# Designing a minibinder against the NinB protein

A tryptophan on one helix of the NinB protein sits at the heart of this site, beside hydrophobic strand residues and within a rim of charged side chains. The binder is a 92-residue miniprotein with a long N-terminal loop and three helices. All structures and binding outcomes here are computed predictions, not measurements.

Target sequence: MTEVSVLEAKWMQDGAGDWLCLRVPTALSAMDVVDELQPGKEYRAQIKRKGRSLDANAYCWVLMDKLAAHYGATKEGIYQEEIRQIAGVSDIVCVQEKAADELMRRWSGRGLGWMAEKAPSKLQGCANVTLWYGSSTYDTEQMARLIDRVVEDCREAGIETMTPQQLAALKSQWGEAQPIG

Starting binder: FDFDFFRFDFFFDDDDSPEEYERKLKDFKALIYMEVLEDIIEDVAEELRQGDPDNEELRALFYAAKSLYRQTKSKIPPSMIEYYEEFKEAVR

Computed backbone of the complex, before any changes:
């Protein structure tokens, strides 16, 4: 994935056709993008407005750090608890008891938000395993829910957060980072 | 230019009805789940070959993962599976 800052754009025309010319800060960044493009291959390009505000992911971690300090917990634990509360980001499967612990170990080894919990099953010799997905798999709506939960928890704890307008802009930037077009 | 490869965006359209969106979301999550199961199946098979092929927990996990994979795959339209595979090739 290659990103470059765009300072301005020009439409140009020559014997080869129409060109969208993008002015970038350095020759190196321009050359890196061009070098990644192979002649004869089709590419999809997306231009989005570069925001000057905090990245939504970074903001969430700052807030979770403050929540952790407030409750005497770790930010990793706060993150995991928030993930547990997001609807639609987990599955429940029934597996043989002897497979359950190993499934949980391998699932949780994928990363911090990849959690697994075992519970008794009504089926003999089986366990129910709840599997959560890490937030790296979240869509725009799920990420917005995570941000909203963290912000609400902060407000309940008396921790200062962005205004609703600032927060809406931040969530919009997350959605704009997704390729649509 | 921003070349952002987001798995979700290959499956969803702004014109999707709420019903179509919910269907695509379910398929997308199932595909991610199947991918994890494939990784588990491959890793466990290799560990059994290189270690103790009679390890009861690993064998139980191997067959459970294969069963879960088949069950999940049978519920996803083949066209969605093919579409996801094309996406994976594109981000490689």
């Amino acid at each position: 994935m290659t990103e470059v800052s765009v300072l301005e754009a020009k439409w140009m025309q020559d014997g080869a056709g129409d060109w969208l010319c993008l002015r970038v800060p350095t020759a190196l960044s321009a050359m890196d993008v061009v070098d990644e493009l192979q002649p004869g291959k089709e590419y999809r390009a997306q231009i989005k407005r570069k925001g000057r505000s905090l990245d939504a992911n970074a903001y969430c971690w700052v807030l979770m750090d403050k929540l952790a300090a407030h409750y005497g917990a770790t930010k990793e634990g706060i993150y995991q608890e928030e993930i547990r509360q997001i609807a639609g980001v987990s599955d429940i499967v029934c597996v043989q008891e002897k497979a359950a612990d190993e499934l949980m170990r391998r699932w949780s080894g994928r990363g911090l938000g990849w959690m697994a919990e075992k519970a008794p099953s009504k089926l003999q010799g089986c366990a129910n395993v709840t599997l959560w997905y890490g937030s790296s798999t979240y869509d725009t709506e799920q990420m917005a829910r995570l941000i909203d939960r963290v912000v609400e928890d902060c407000r309940e704890a008396g921790i200062e957060t962005m205004t609703p307008q600032q927060l809406a802009a931040l969530k919009s930037q997350w959605g704009e980072a997704q390729p649509i077009g | 230019f921003d070349f952002d490869f987001f798995r979700f965006d290959f499956f969803f359209d702004d014109d999707d009805s709420p019903e179509e969106y919910e269907r695509k979301l379910k398929d997308f999550k199932a595909l991610i789940y199947m991918e994890v199961l494939e990784d588990i199946i491959e890793d466990v098979a290799e560990e059994l070959r290189q270690g103790d092929p009679d390890n009861e927990e690993l064998r139980a996990l191997f067959y459970a993962a294969k069963s879960l994979y088949r069950q999940t795959k049978s519920k996803i339209p083949p066209s969605m599976i093919e579409y996801y595979e094309e996406f994976k090739e594109a981000v490689r």

The binder's first helix lays Ile32, Tyr33 and Val36 across the patch around that tryptophan, Trp107, while its Asp39 and Glu47 pair with target Arg110 and Arg106. The second helix covers target Val93, Lys98, Ala99, Glu102 and Leu103. Each candidate is made from, and compared with, the best design so far, called the parent sequence.

1. The tyrosine 33 to phenylalanine variant is predicted to bind the target better. This first-helix ring previously lay against target Trp107 and Tyr133; in a shifted pose it meets Val93, Trp107 and Leu131. Removing the hydroxyl probably lets it settle among these hydrophobic side chains without burying a polar group. The substitution is carried forward.

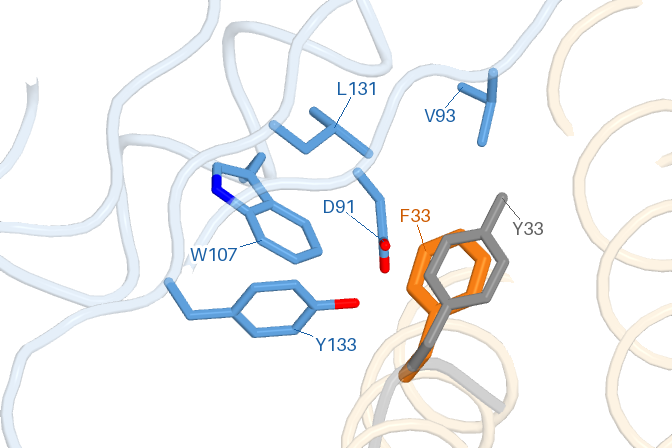
Tyrosine 33 to phenylalanine, with the old side chain gray, the new one orange, and target residues including Val93, Trp107 and Leu131 blue. The close-ups each come from a single predicted structure, whose polar contacts are dashed; the description keeps to bonds found in a majority of the models.

2. With aspartate 2 to arginine and aspartate 14 to glutamate in place, predicted binding stays level. The binder's loop gives up hydrogen bonds from position 2 to target Ser136 and a salt bridge from position 14 to target Arg49, which suggests that neither is essential. The parent sequence stands.

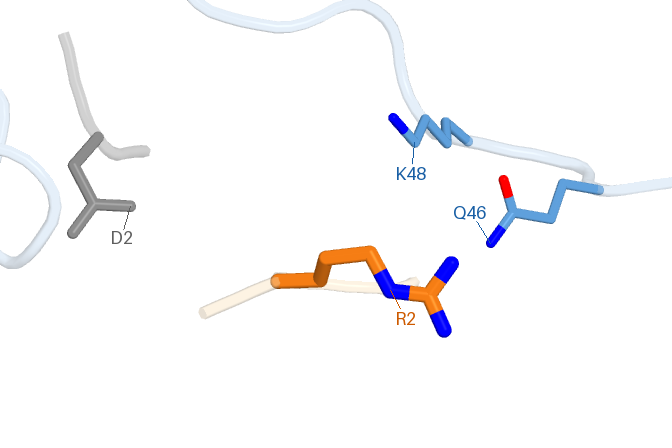
Aspartate 2 to arginine near target Gln46 and Lys48, with the old binder laid onto the new pose.

3. Changing aspartate 4 to glycine and isoleucine 32 to leucine leaves the modelled hold neither tighter nor looser. Loop position 4 bonds to target Ser136 through its backbone, which glycine can also do. On the first helix, leucine covers target Tyr133 and Thr137 just as its isomer does. Neither substitution is kept.

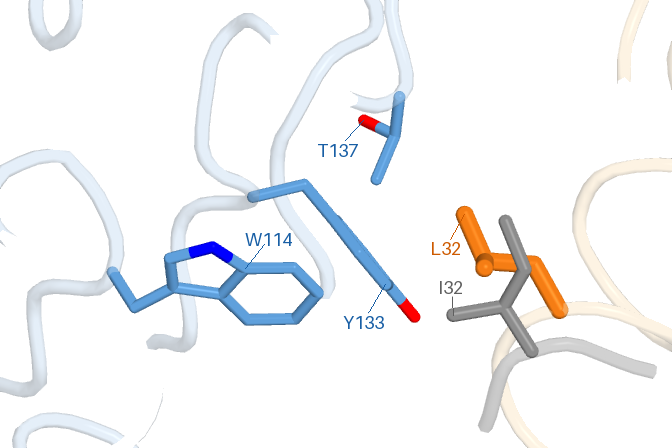
Isoleucine 32 to leucine, with target Trp114, Tyr133 and Thr137.

4. Leucine 61 to valine and alanine 64 to valine give a candidate predicted to be on par with the parent sequence. On the second helix, the shorter residue 61 retains target Glu102 and Leu103 but loses Arg106, while the larger residue 64 reaches target Ala99 as well as Val95. Loss and gain may cancel, and neither substitution is retained.

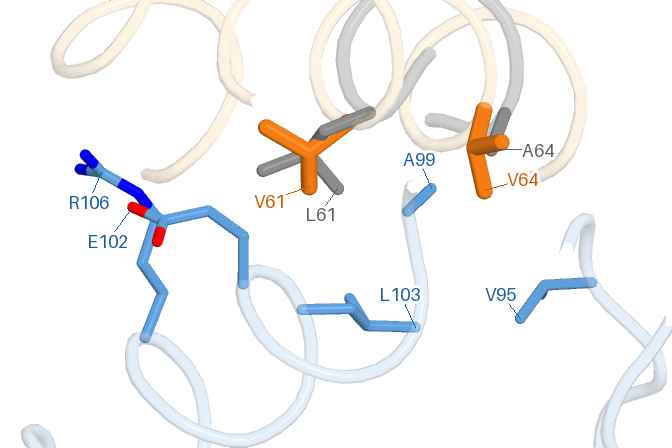
Leucine 61 to valine and alanine 64 to valine, with target Val95, Ala99, Glu102, Leu103 and Arg106.

5. The candidate with aspartate 2 to phenylalanine and aspartate 4 to phenylalanine is expected to bind about equally. The pose moves and both loop positions lose their hydrogen bonds to target Ser136. Binder Phe2 finds no lasting partner, and Phe4 only grazes target Arg110, Ser136 and Thr137, so neither ring seems to find a pocket. The parent sequence stays.

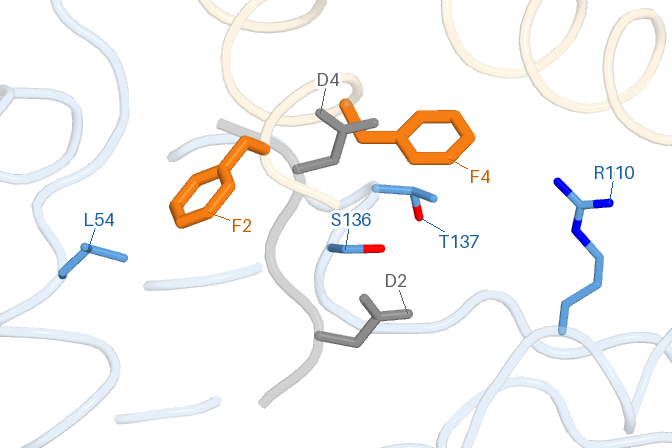
Aspartate 2 to phenylalanine and aspartate 4 to phenylalanine near target Arg110, Ser136 and Thr137, with the old binder laid onto the new pose.

6. With phenylalanine 12 to aspartate and glutamate 35 to histidine in place, predicted binding rises. Neither position, in the loop and first helix respectively, engages NinB consistently before or after, so their contacts do not explain the gain. The pose does shift, bringing binder Arg7 into hydrogen bonds with the backbone of target Thr137 and Tyr138. Both substitutions go forward, with the credit unresolved.

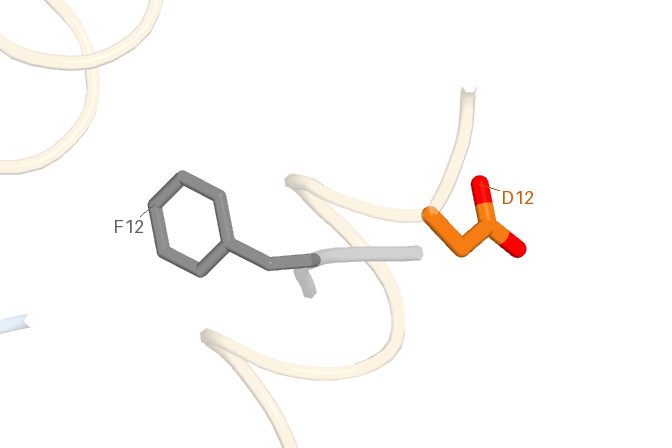
Phenylalanine 12 to aspartate, with no target residue close enough to draw.

7. Changing phenylalanine 33 to alanine and isoleucine 40 to glutamate makes the predicted hold far looser. No reliable pose emerges. In the parent sequence, which stands, Phe33 rests on target Val93, Trp107 and Leu131, and Ile40 on target Arg106. A methyl group could hardly fill the ring's space, although the new charge on the same helix may share the blame.

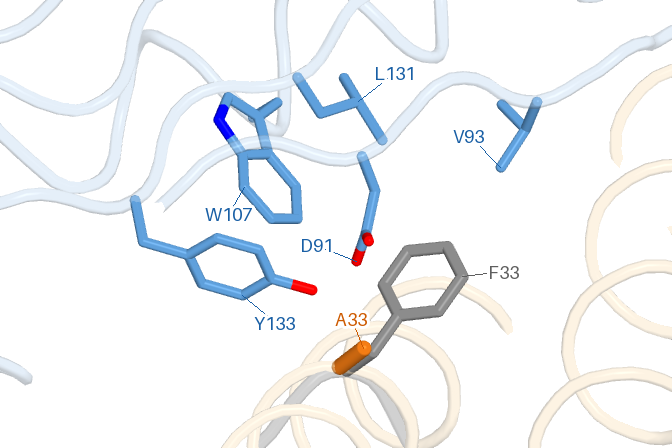
Phenylalanine 33 to alanine, laid onto the earlier pose, with target Val93, Trp107, Leu131 and Tyr133.

8. Glutamate 57 to lysine is predicted to make a far poorer binder than the parent sequence. The glutamate, on the second helix, only brushes target Lys98, yet the lysine variant cannot be placed with confidence. Putting a positive charge near that lysine plausibly causes repulsion, which needs no close packing. The substitution is dropped.

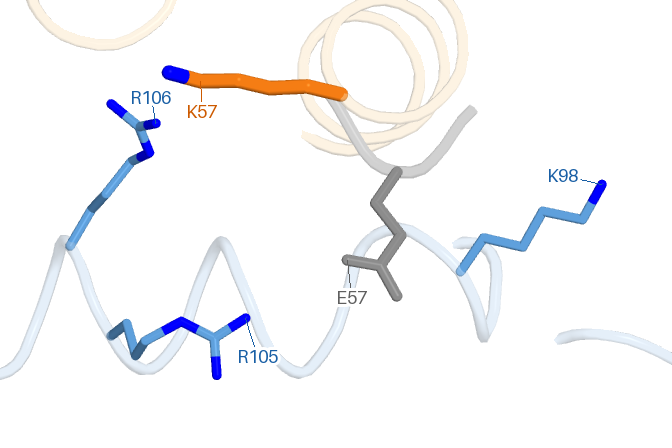
Glutamate 57 to lysine, laid onto the earlier pose, with target Lys98, Arg105 and Arg106.

9. The candidate with arginine 7 to lysine and glutamate 57 to leucine is expected to bind worse. Binder Arg7 hydrogen-bonds to the target backbone from Ser136 to Tyr138, whereas lysine, lacking the broad guanidinium group, just leans on target Asp139. Binder Leu57 reaches target Glu102, but as the pose shifts its neighbour Leu58 loses that contact. Either substitution could be responsible, and neither is kept.

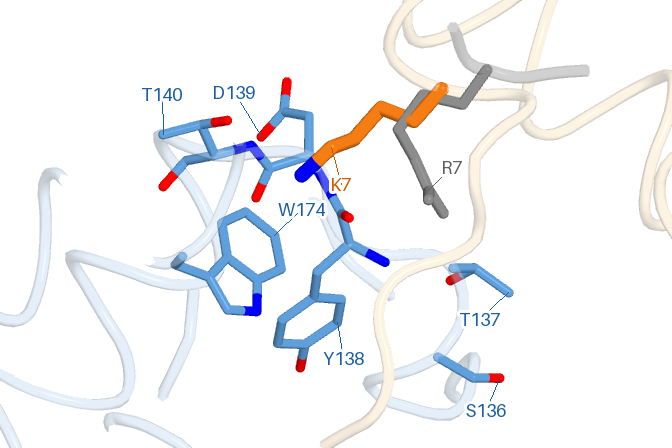
Arginine 7 to lysine, with target Ser136, Thr137, Tyr138 and Asp139.

10. With leucine 25 to lysine and glutamate 57 to proline in place, computed binding rises. On the first helix, Leu25 hardly reaches target Asp139 and Gln142; in the adjusted pose, lysine forms salt bridges with target Asp139 and Glu141, despite Arg145 nearby. Binder Pro57 skims target Lys98 as the glutamate did. The salt bridges are the likelier explanation, though this candidate does not isolate them. Both substitutions enter the parent sequence.

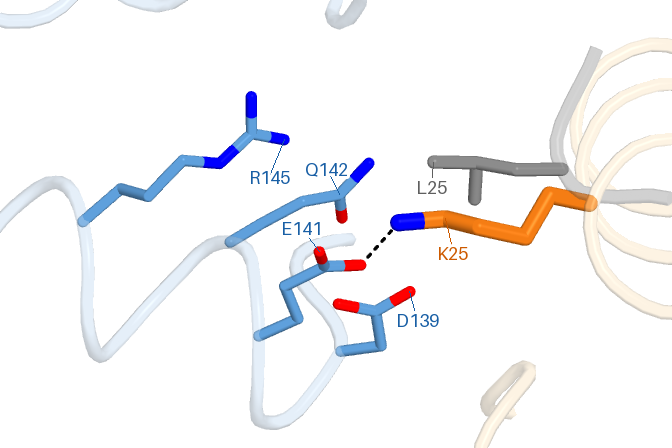
Leucine 25 to lysine, with target Asp139, Glu141, Gln142 and Arg145.

11. Changing histidine 35 to tryptophan loosens the modelled hold. The histidine makes glancing contact with target Arg110, while the bulkier indole finds no stable partner. Binder Asp9 also loses its contacts with target Asp139 and Thr140, an indirect effect that the local contacts do not explain. Histidine stays.

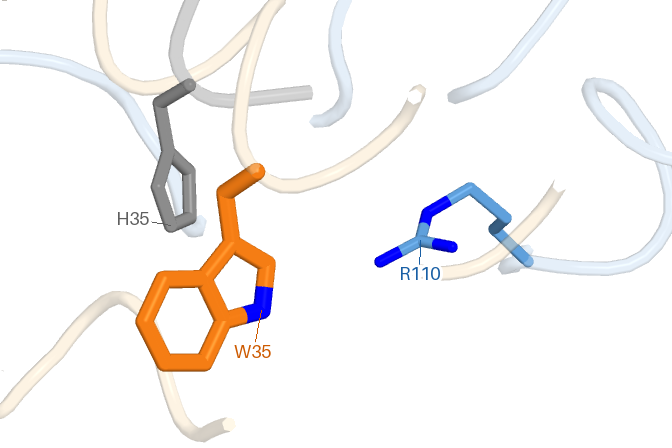
Histidine 35 to tryptophan, with target Arg110.

12. Lysine 25 to isoleucine and alanine 90 to glycine are predicted to make a poorer binder. Isoleucine cannot form the salt bridges to target Asp139 and Glu141, and the pose changes, taking binder Phe8 and Asp9 off Asp139. Position 90 has no regular contact with NinB either way, though glycine might weaken the third helix. The parent sequence is unchanged.

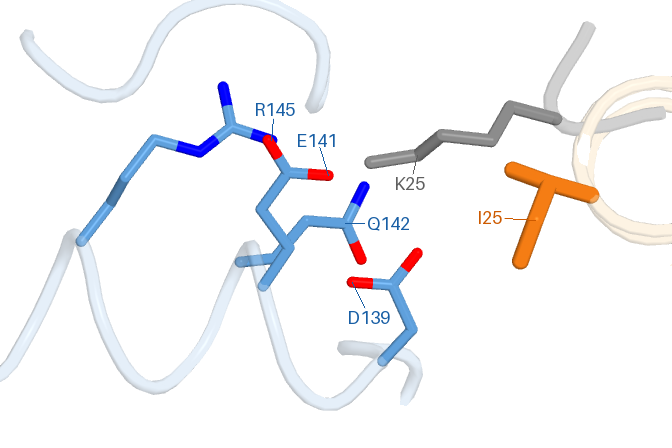
Lysine 25 to isoleucine, with target Asp139, Glu141, Gln142 and Arg145.

13. The candidate with aspartate 43 to glutamate and leucine 68 to isoleucine is expected to bind about equally. The longer acid on the first helix turns a marginal contact with target Arg106 into a salt bridge, perhaps adding little because binder Glu47 already pairs with that arginine. On the second helix, either isomer at position 68 rests on target Val93. Neither substitution goes forward.

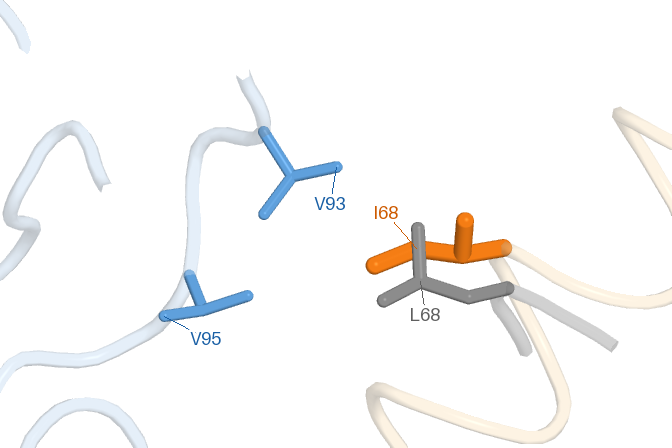
Leucine 68 to isoleucine, with target Val93 and Val95.

14. With glutamate 22 to lysine and lysine 25 to leucine in place, predicted binding falls. First-helix position 22 has no settled target partner in either form. The restored Leu25 lies against target Asp139 in a shifted pose, but the salt bridges to Asp139 and Glu141 are gone. Packing seems a poor replacement for charge pairing, though the charge reversal at 22 may contribute. Both are discarded.

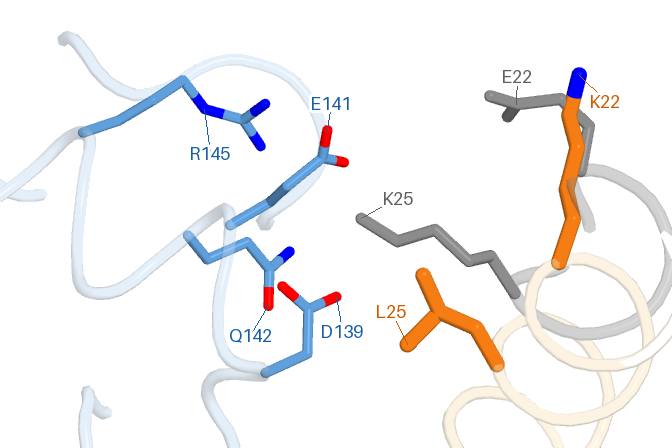
Lysine 25 to leucine and glutamate 22 to lysine, with target Asp139, Glu141, Gln142 and Arg145.

15. Changing phenylalanine 10 to tryptophan and phenylalanine 33 to isoleucine makes the computed hold far looser. Loop position 10 has no persistent contact before or after. Binder Phe33 touches target Val93, Trp107, Leu131 and Tyr133, whereas isoleucine, in an altered pose, meets only Asp91 and Tyr133. The shorter, branched side chain probably cannot reach where the flat ring does. The parent sequence stands.

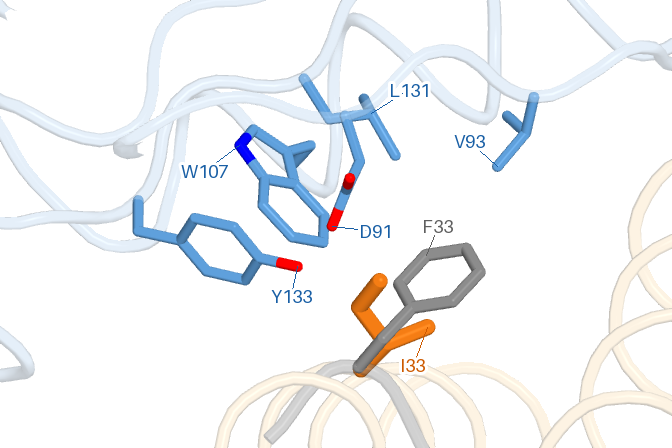
Phenylalanine 33 to isoleucine, with target Asp91, Val93, Trp107, Leu131 and Tyr133.

16. Arginine 7 to phenylalanine and phenylalanine 33 to tyrosine are expected to give a poorer binder than the parent sequence. The pose moves, loop position 7 trades target Arg52 for Asp139, and the ring at 33 keeps only target Trp107. This agrees with the first candidate in suggesting that the hydroxyl is unwelcome, although the loop substitution may also cost something. Neither is retained.

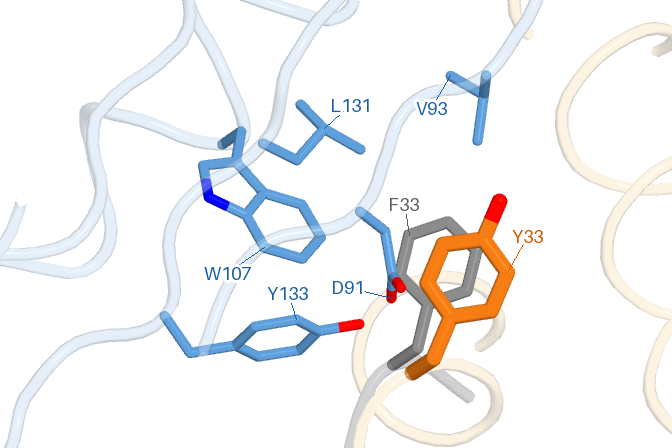
Phenylalanine 33 to tyrosine, with target Val93, Trp107, Leu131 and Tyr133.

17. The candidate with lysine 25 to alanine and glutamate 56 to methionine is predicted to bind worse. Alanine forfeits the salt bridges to target Asp139 and Glu141, and methionine, on the second helix, gives up both packing and charge pairing with target Lys98. The pose shifts, and the two losses cannot be weighed separately. The parent sequence remains.

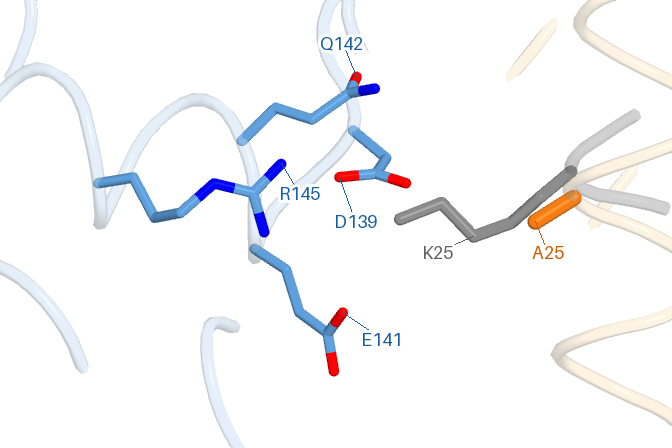
Lysine 25 to alanine, with target Asp139, Glu141, Gln142 and Arg145.

The best design overall is candidate 10, predicted to bind far better than the start. It carries phenylalanine 12 to aspartate, leucine 25 to lysine, tyrosine 33 to phenylalanine, glutamate 35 to histidine and glutamate 57 to proline.

Final binder: FDFDFFRFDFFDDDDDSPEEYERKKKDFKALIFMHVLEDIIEDVAEELRQGDPDNEPLRALFYAAKSLYRQTKSKIPPSMIEYYEEFKEAVR

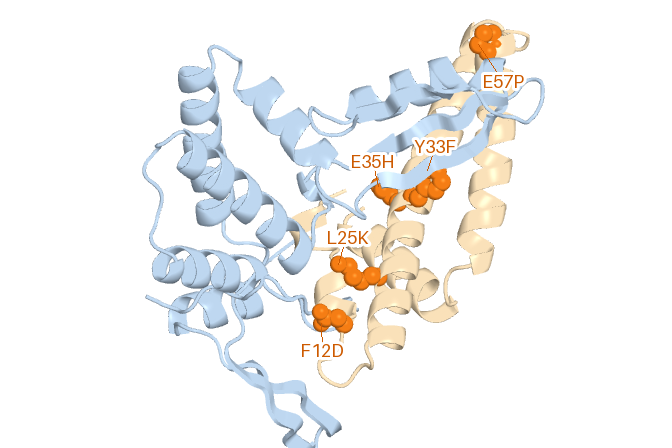
The final complex, with NinB pale blue, the binder pale orange and the side chains that differ from the start as orange spheres.

Against NinB, the predictions favor a hydrophobic centre surrounded by complementary charges. The clearest preference is for phenylalanine at binder position 33, against target Val93, Trp107, Leu131 and Tyr133. Aliphatic side chains at binder positions 32, 36, 61 and 68 extend that packing, and the conservative exchanges tried among them make little difference. At the rim, lysine is favored at position 25, facing target Asp139 and Glu141, although it is never varied alone. The final model also pairs binder Lys29 with target Asp91, and binder Asp39, Glu47 and Glu56 with target Arg110, Arg106 and Lys98, respectively.

The predictions disfavor tyrosine at binder position 33, lysine at 57 and tryptophan at 35. Paired substitutions also argue against alanine or isoleucine at 33 and nonpolar residues at 25. The start of the binder's loop tolerates varied chemistry, but the contacts of its Asp9 with target Asp139 and Thr140 look worth preserving, since several candidates predicted to bind worse lose them.